Side-chain substitutions in a nanobody directed at a TetR family regulator

A phenylalanine set among charged helical residues was the most distinctive feature of the site examined on this TetR family transcriptional regulator from Burkholderiales. Every structure and effect reported here came from computational prediction rather than measurement.

Target sequence: MPTRRTDEEFAHELTRLLSTEGVSSLTIGEIAQRMRCSRRRLYEIAPTKEALFVGICRDVLADNLERGFAAAHRESDAARAVSAYLHAALHTSGLSKAALADLDAIDSGRAVFDDYQLARVRGLESLLDAGMRQGLMAQHNPRLVSEAILGAAYRLRNQQFLKETGLKMGDAFSEFYEIILNGLLCRPEAGAGTS

Starting nanobody sequence: QVQLQESGGGLEQAGDSLRLSCAASGLIFFNKSMGWFRQAPGKEREFVAYIFSKSGVAYYTNSVKGRFTISRDNAKNTVYLQMNSLKPEDTAVYYCARADFFDFLGGPLGSFYWGQGTQVTVSS

Co-folded model of the target and the binder:
């Protein structure tokens, strides 16, 4: 007799399937077959395969955000916390290239990814603000920084840009955050020693 | 459809303890963060506690740190708020809440779900 799965085990298996393969190549019937469940079981979760998939991606992205916050909170100083946040939050761990492409192809999927990116930006802003309040970072206008990061994020997700440059989206964001943290133009210890 | 149902509210005396529960239905994904908010008479709804679903990291507003503990049972899709050393200032309607993405700076992002609320009253 088949062993009954817990709801948690079922959710993990479904998440693994769809986060790995995406949804565009599967019918709801094929998902049910792969999951060894009825179509009714899947429709209890979401009304369409697209809604099911977007919901799963939302949960995976929320876990990514959580991982970034947890990594930052393990660090004892603001600079290490920001670096840990960026490294933990930069890749789309848990979503394959196929899953990310399918998410982008669905209107509600794009909306979820935009909200996730905004949450990542606000997380970075909170860590920078804490560093500034602690005197560990120079004072900057937090709205200016937030707007610059958000604006750049929209441009860096552009498919034409990624195709033309050959950059993967995760790599593009990683390099952008390094530029923000370290600057493009390094100034040696300036001051009395120059000239 | 996600539904949140709080329970465990009541009338307590200062110094007593109370445990609130929030059961989520229509949700099989245990990786969803949830939190507790409260609204005292004549005040805006305020953040109380938040727990990440995987790491178990918890955050609290300053006035409840050391007295309240949030916890989660992922198998039951239930979040608990253990409230110890209750004060009259803790009197409020307590709401369980879930959002697509939750952060401390800007609050919840995306879709946002509230429970019905449960009254907690603490007499001096």
């Amino acid at each position: 007799m088949p062993t009954r799965r817990t709801d948690e085990e079922f959710a993990h298996e479904l998440t693994r399937l769809l986060s790995t393969e995406g949804v565009s190549s599967l019918t709801i019937g094929e998902i049910a077959q792969r999951m060894r469940c009825s179509r009714r079981r899947l429709y209890e979760i979401a009304p369409t395969k697209e809604a099911l998939f977007v919901g799963i991606c939302r949960d995976v992205l929320a876990d990514n955000l959580e991982r970034g916050f947890a990594a930052a909170h393990r660090e004892s100083d603001a600079a290490r916390a920001v670096s840990a946040y960026l490294h933990a939050a930069l890749h789309t761990s848990g979503l394959s290239k196929a899953a990310l492409a399918d998410l982008d192809a669905i209107d509600s999927g794009r909306a979820v990814f935009d909200d996730y990116q905004l949450a990542r930006v606000r997380g970075l802003e909170s860590l920078l603000d804490a560093g500034m309040r602690q005197g560990l970072m120079a004072q900057h206008n937090p709205r200016l920084v937030s707007e610059a990061i958000l604006g750049a994020a929209y441009r860096l997700r552009n498919q034409q840009f990624l195709k033309e440059t050959g950059l993967k989206m995760g790599d593009a964001f990683s390099e952008f955050y390094e530029i923000i943290l370290n600057g493009l133009l390094c100034r040696p210890e300036a001051g009395a020693g120059t000239s | 459809q996600v539904q949140l149902q709080e329970s465990g509210g009541g009338l307590e005396q200062a110094g007593d303890s109370l445990r609130l529960s929030c059961a989520a239905s229509g949700l099989i994904f245990f990786n969803k963060s949830m939190g507790w908010f409260r609204q005292a008479p004549g005040k805006e709804r305020e953040f109380v506690a938040y727990i990440f679903s995987k790491s178990g990291v918890a955050y609290y507003t300053n006035s409840v740190k050391g007295r309240f503990t949030i916890s989660r049972d992922n198998a039951k899709n239930t979040v608990y708020l253990q409230m110890n050393s209750l004060k009259p200032e803790d009197t409020a309607v307590y709401y369980c809440a879930r959002a697509d993405f939750f952060d401390f700076l800007g609050g919840p992002l995306g879709s946002f779900y509230w429970g019905q609320g449960t009254q907690v009253t603490v007499s001096s």

Residues were numbered sequentially along each chain, without an antibody scheme, making that phenylalanine target F69. Each nanobody variant was made from, and compared with, the best design so far, termed the template.

(1) F to G at position 101 removed a CDR3 ring that lay against target L61, A62, L65, D115 and Y116. Predicted engagement of the target waned sharply, and the template was retained. The variant could not be placed reliably, suggesting that the ring had anchored the loop, although the flexibility of glycine may also have mattered.

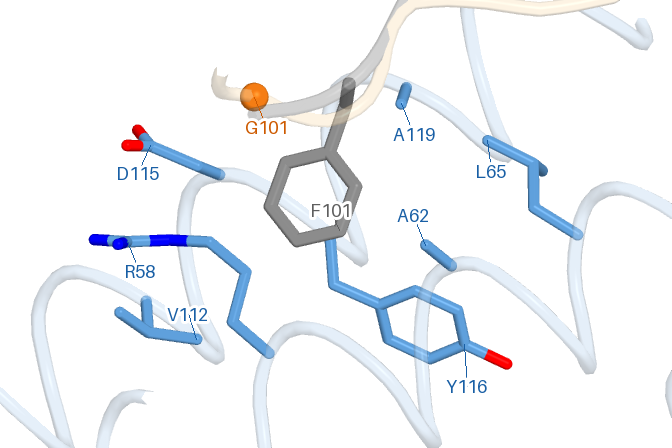
F to G at position 101 near target A62, L65, D115 and Y116, with the old side chain gray, the new residue orange and target residues blue. Only one of the repeated predictions is pictured each time, with dashes for its possible hydrogen bonds; the discussion ignores those that don't recur across predictions.

(2) L to F at position 105 enlarged a CDR3 residue that only grazed target R122. The change seemed to help predicted binding and was carried forward. The ring reached target S126, probably covering more surface, while binder D103 gained a salt bridge to target R122. Binder K32 lost its bridge to target D59 and approached target R58.

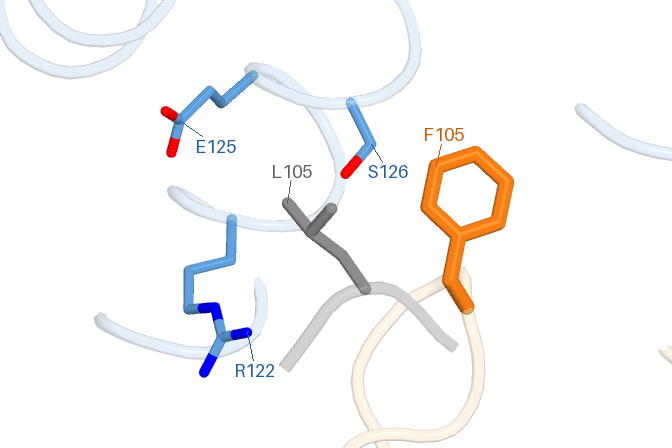
L to F at position 105, with target R122, E125 and S126.

(3) S to R at position 33 (CDR1) and Y to R at position 50 (CDR2) replaced residues in marginal contact with target E66 and with target F69 and H73, respectively. The pair appeared neutral for modelled binding and was not kept. Binder R33 formed salt bridges with target D59 and D63, and binder R50 with target E66. The cost of desolvating and ordering two arginines may have cancelled these gains.

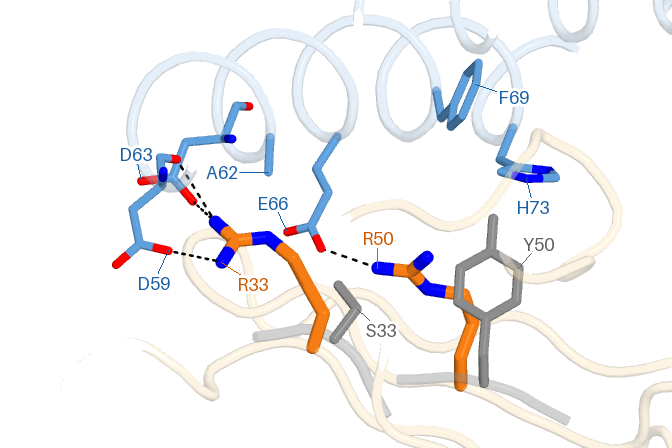
S to R at position 33 and Y to R at position 50, with target D59, D63 and E66.

(4) K to Q at position 32 removed the CDR1 charge near target R58, while P replaced F at position 104, a CDR3 residue touching target F69, H73, G123 and L127. Introduced together, they improved predicted binding and gave the next template. The pose shifted: binder Q32 had no stable contact, P104 met target F69, R122, G123 and S126, and binder N31 gained contacts with target D59, A62 and D63. Relief of repulsion, a stiffer loop or both could have been responsible.

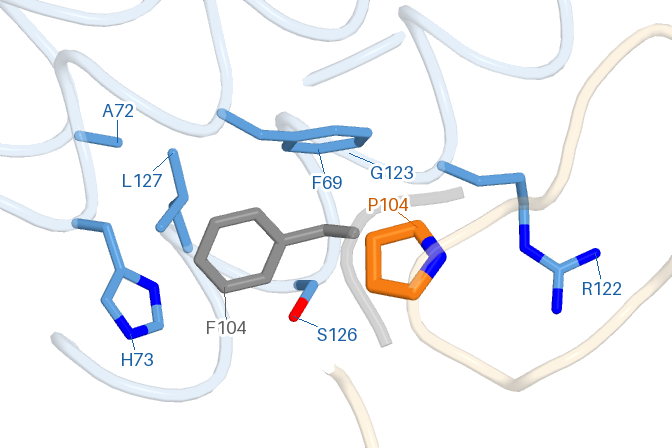
F to P at position 104, with target F69, R122, G123 and S126.

(5) P to I at position 104 exchanged the proline resting on target F69, R122, G123 and S126. Computed engagement waned, so proline stayed. Isoleucine kept all these neighbours except target R122. Since a larger hydrophobic side chain brought no benefit, the value of proline may have lain in restraining the backbone.

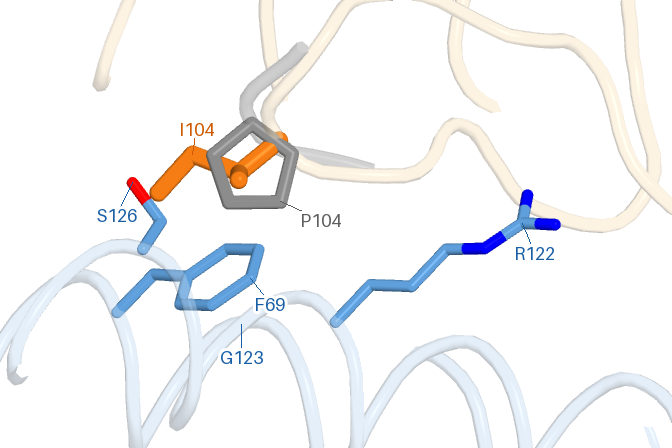
P to I at position 104, with target F69, R122, G123 and S126.

(6) V to T at position 57 altered a CDR2 contact with target H73, and F to D at position 102 replaced a CDR3 ring that brushed target L65 and F69. The changes seemed to hurt predicted binding badly and were discarded. No dependable pose emerged. A carboxylate beside nonpolar surface was a plausible cause, but neither substitution was tested alone.

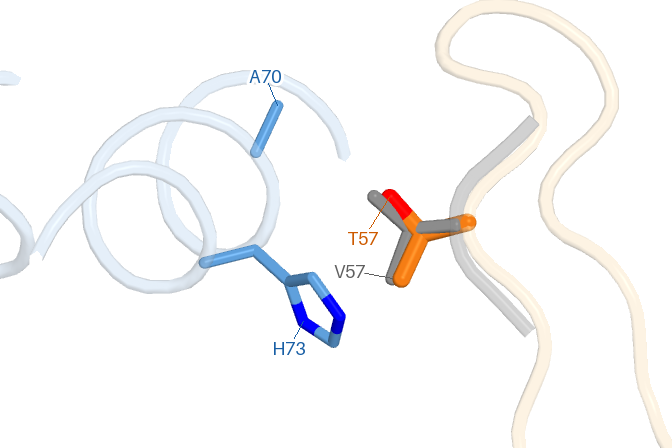
V to T at position 57, laid onto the template's pose beside target A70 and H73.

(7) F to K at position 52 replaced a CDR2 ring lying across target E66 and F69. Modelled binding appeared far weaker, and the template stood. Lysine retained only the contact with target E66, and the pose moved. A positive charge near that glutamate apparently could not compensate for lost aromatic packing against target F69.

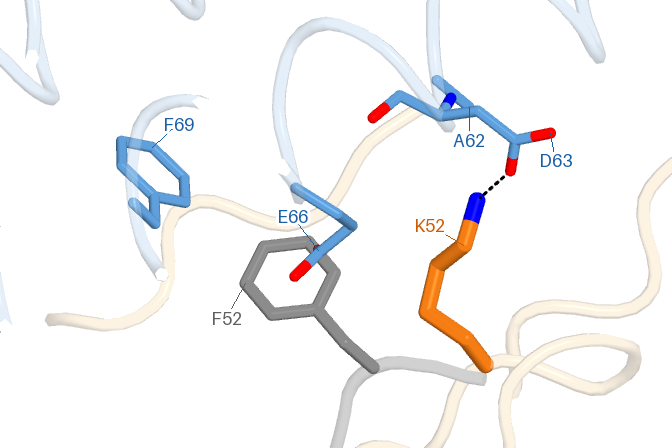
F to K at position 52, with target E66 and F69.

(8) F to H at position 52 changed the same ring, while D to R at position 100 reversed a CDR3 charge paired with target R58. In this binder, the combination was a large setback for predicted binding and was dropped. In a shifted pose, binder R100 bridged to target D115 and still touched target R58. Histidine, like lysine, missed target F69, which may explain part of the loss.

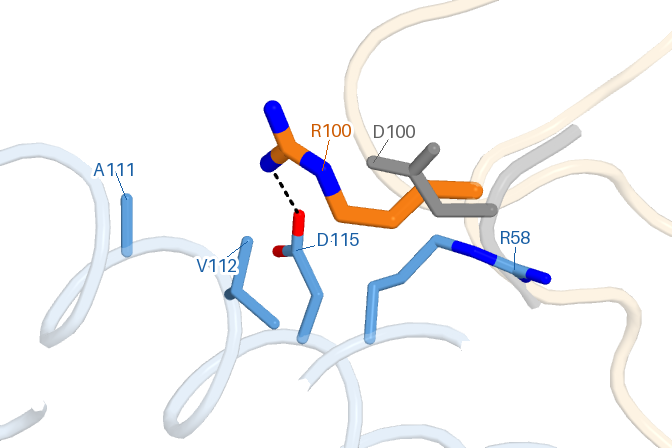
D to R at position 100, with target R58, V112 and D115.

(9) D to N at position 103 neutralised a CDR3 residue lying against target R122. Predicted engagement intensified, and the variant became the template. Asparagine contacted target F69 instead. CDR1 also traded contacts, with binder N31 and S33 now hydrogen-bonding to target E66, and the backbone of binder F30 to target D59. A neutral amide probably suited the aromatic neighbour better than a carboxylate would.

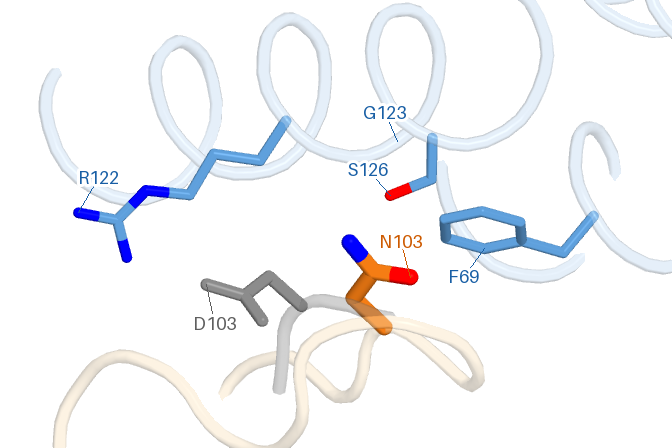
D to N at position 103, with target F69 and R122.

(10) N to R at position 103 put a long cation in place of the amide touching target F69. The change seemed to hurt computed binding, and asparagine was retained. Arginine lay along target A119 and R122, while binder F105 lost touch with target F69 and L127. Repulsion from target R122 and disturbed packing were likely contributors.

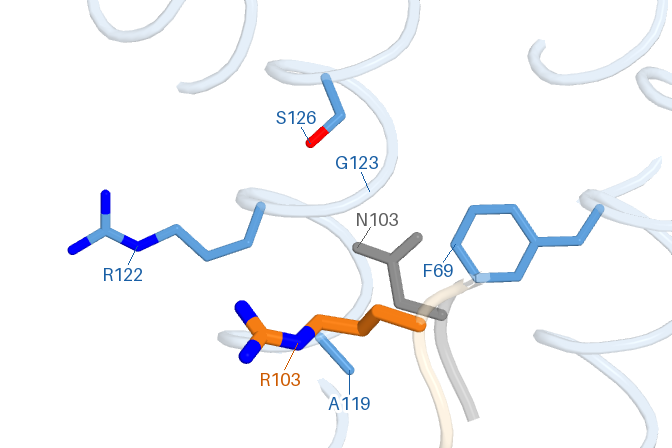
N to R at position 103, with target F69, A119 and R122.

(11) F to I at position 52, V to Y at position 57 and F to N at position 105 were combined. On the target, the first had touched E66 and F69, the second A70 and H73, and the third F69, S126 and L127. Predicted binding appeared much poorer, leaving the template unchanged. The new residues kept only target E66, H73 and S126, respectively. Removing two rings from around target F69 offered an explanation, though the effects were not separated.

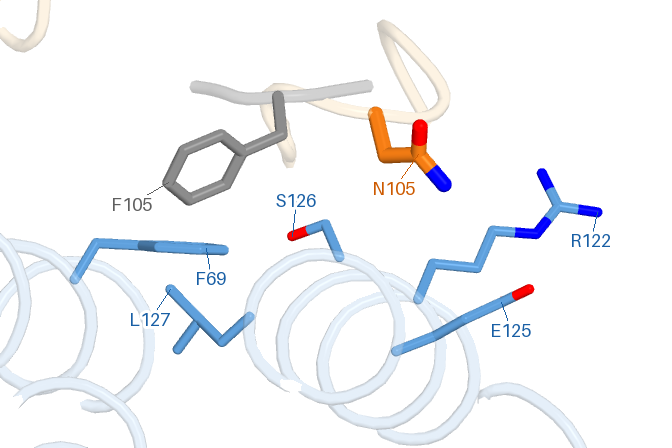
F to N at position 105, with target F69, S126 and L127.

(12) F to I at position 29 and F to G at position 30 replaced CDR1 rings, the former touching target I45 and D59, the latter target T15, D59 and D63. S to Q at position 55 also lengthened a CDR2 residue that scarcely reached target A70. Together, they were an improvement for modelled binding and were adopted. Binder I29 settled among target F10, A11 and I45, binder G30 made little contact, and binder Q55 extended over target E66, R67 and A70. Binder K54 gained a salt bridge to target D63. A better fit of either loop could have accounted for the gain.

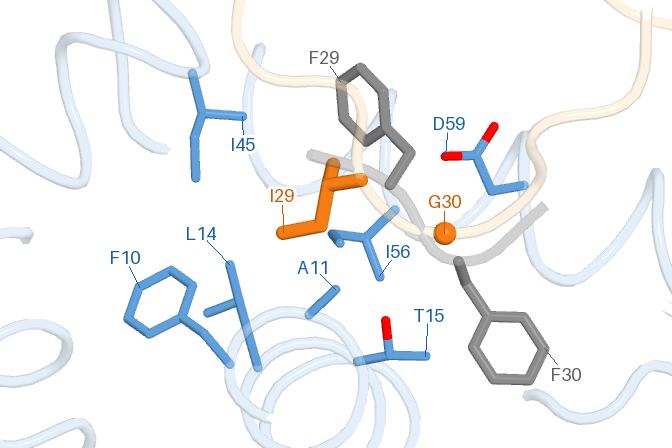
F to I at position 29 and F to G at position 30, with target F10, A11, I45 and D59.

(13) I to D at position 29 introduced charge where isoleucine met target F10, A11 and I45, and N to Q at position 103 lengthened the amide beside target F69. Predicted engagement fell steeply, and neither was kept. The complex could not be modelled with confidence. Aspartate in a hydrophobic patch seemed the likelier cause, although glutamine could not be excluded.

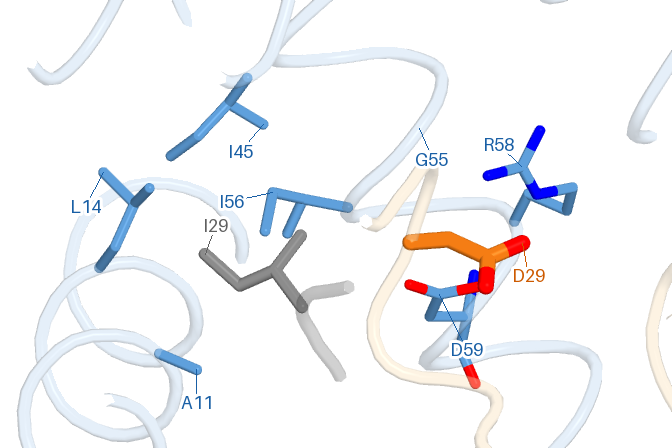
I to D at position 29, laid onto the template's pose near target A11, L14 and I45.

(14) K to D at position 54 and D to E at position 100 altered the salt-bridge partners of target D63 and R58, respectively. The changes seemed to hurt computed binding greatly and were set aside. Binder E100 preserved its bridge, whereas binder D54 paired with target R67 but sat close to target D63. Repulsion within this acidic stretch may have outweighed the new pairing, though the longer glutamate might also have fitted poorly.

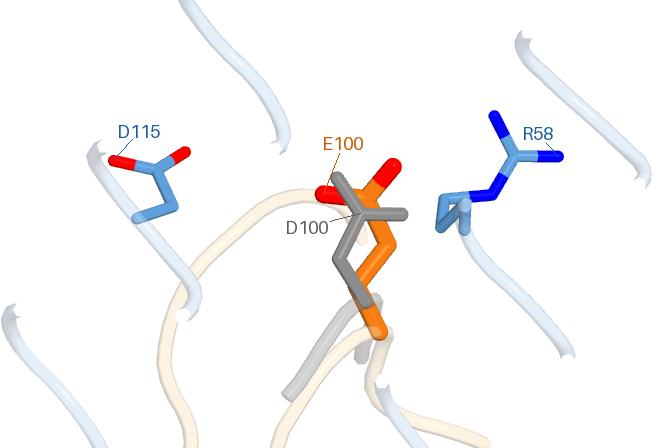
D to E at position 100, with target R58 and D115.

(15) Y to T at position 59 shortened a CDR2 residue that leaned on target H73 and hydrogen-bonded to the backbone of target F69. It came with Y to D at position 113, a CDR3 site without persistent target contact. Predicted binding appeared weaker, and the template was retained. Neither new residue held a contact, pointing to the lost reach of binder Y59, although an indirect effect from position 113 remained possible.

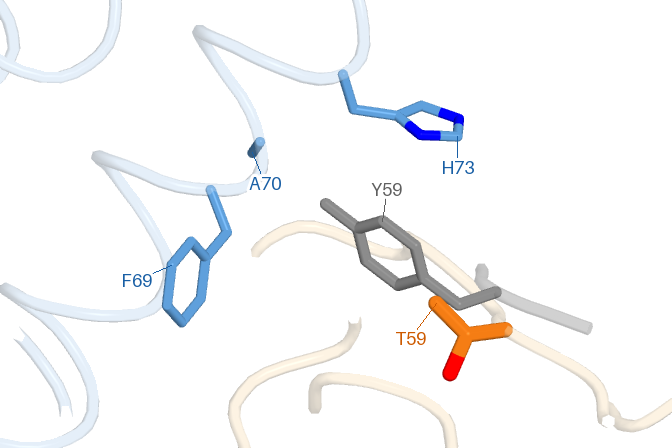
Y to T at position 59, with target F69, A70 and H73.

The best design was variant 12, which had a confidently modelled interface and far better predicted binding than the starting nanobody. It carried the new residues I29, G30, Q32, Q55, N103, P104 and F105.

Final sequence: QVQLQESGGGLEQAGDSLRLSCAASGLIIGNQSMGWFRQAPGKEREFVAYIFSKQGVAYYTNSVKGRFTISRDNAKNTVYLQMNSLKPEDTAVYYCARADFFNPFGGPLGSFYWGQGTQVTVSS

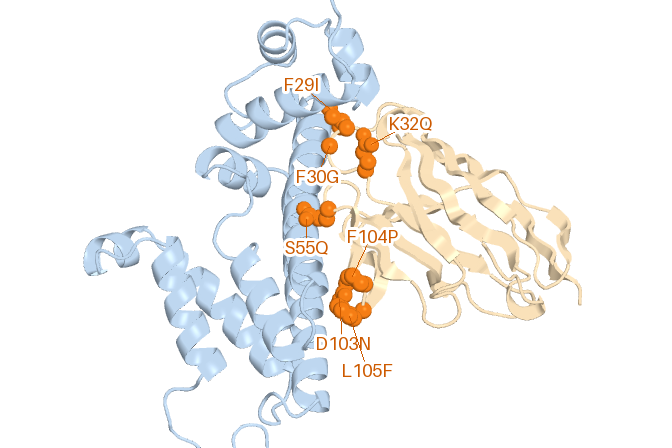
The final complex, with the target pale blue, the binder pale orange and side chains differing from the start as orange spheres.

Overall, the predictions favored a hydrophobic centre, with binder F101 seated between target L65 and Y116, and phenylalanines at binder positions 52 and 105 against target F69. Beside that ring they preferred a compact neutral amide at binder position 103 and proline at 104. Combined substitutions gave less certain support for a hydrophobic residue at binder position 29, tyrosine at 59, lysine at 54 opposite target D63 and aspartate at 100 opposite target R58. The features to avoid appeared to be loss of the central rings, charge against nonpolar patches and like charges near target D63 or R122. Additional salt bridges did not in themselves improve predicted binding.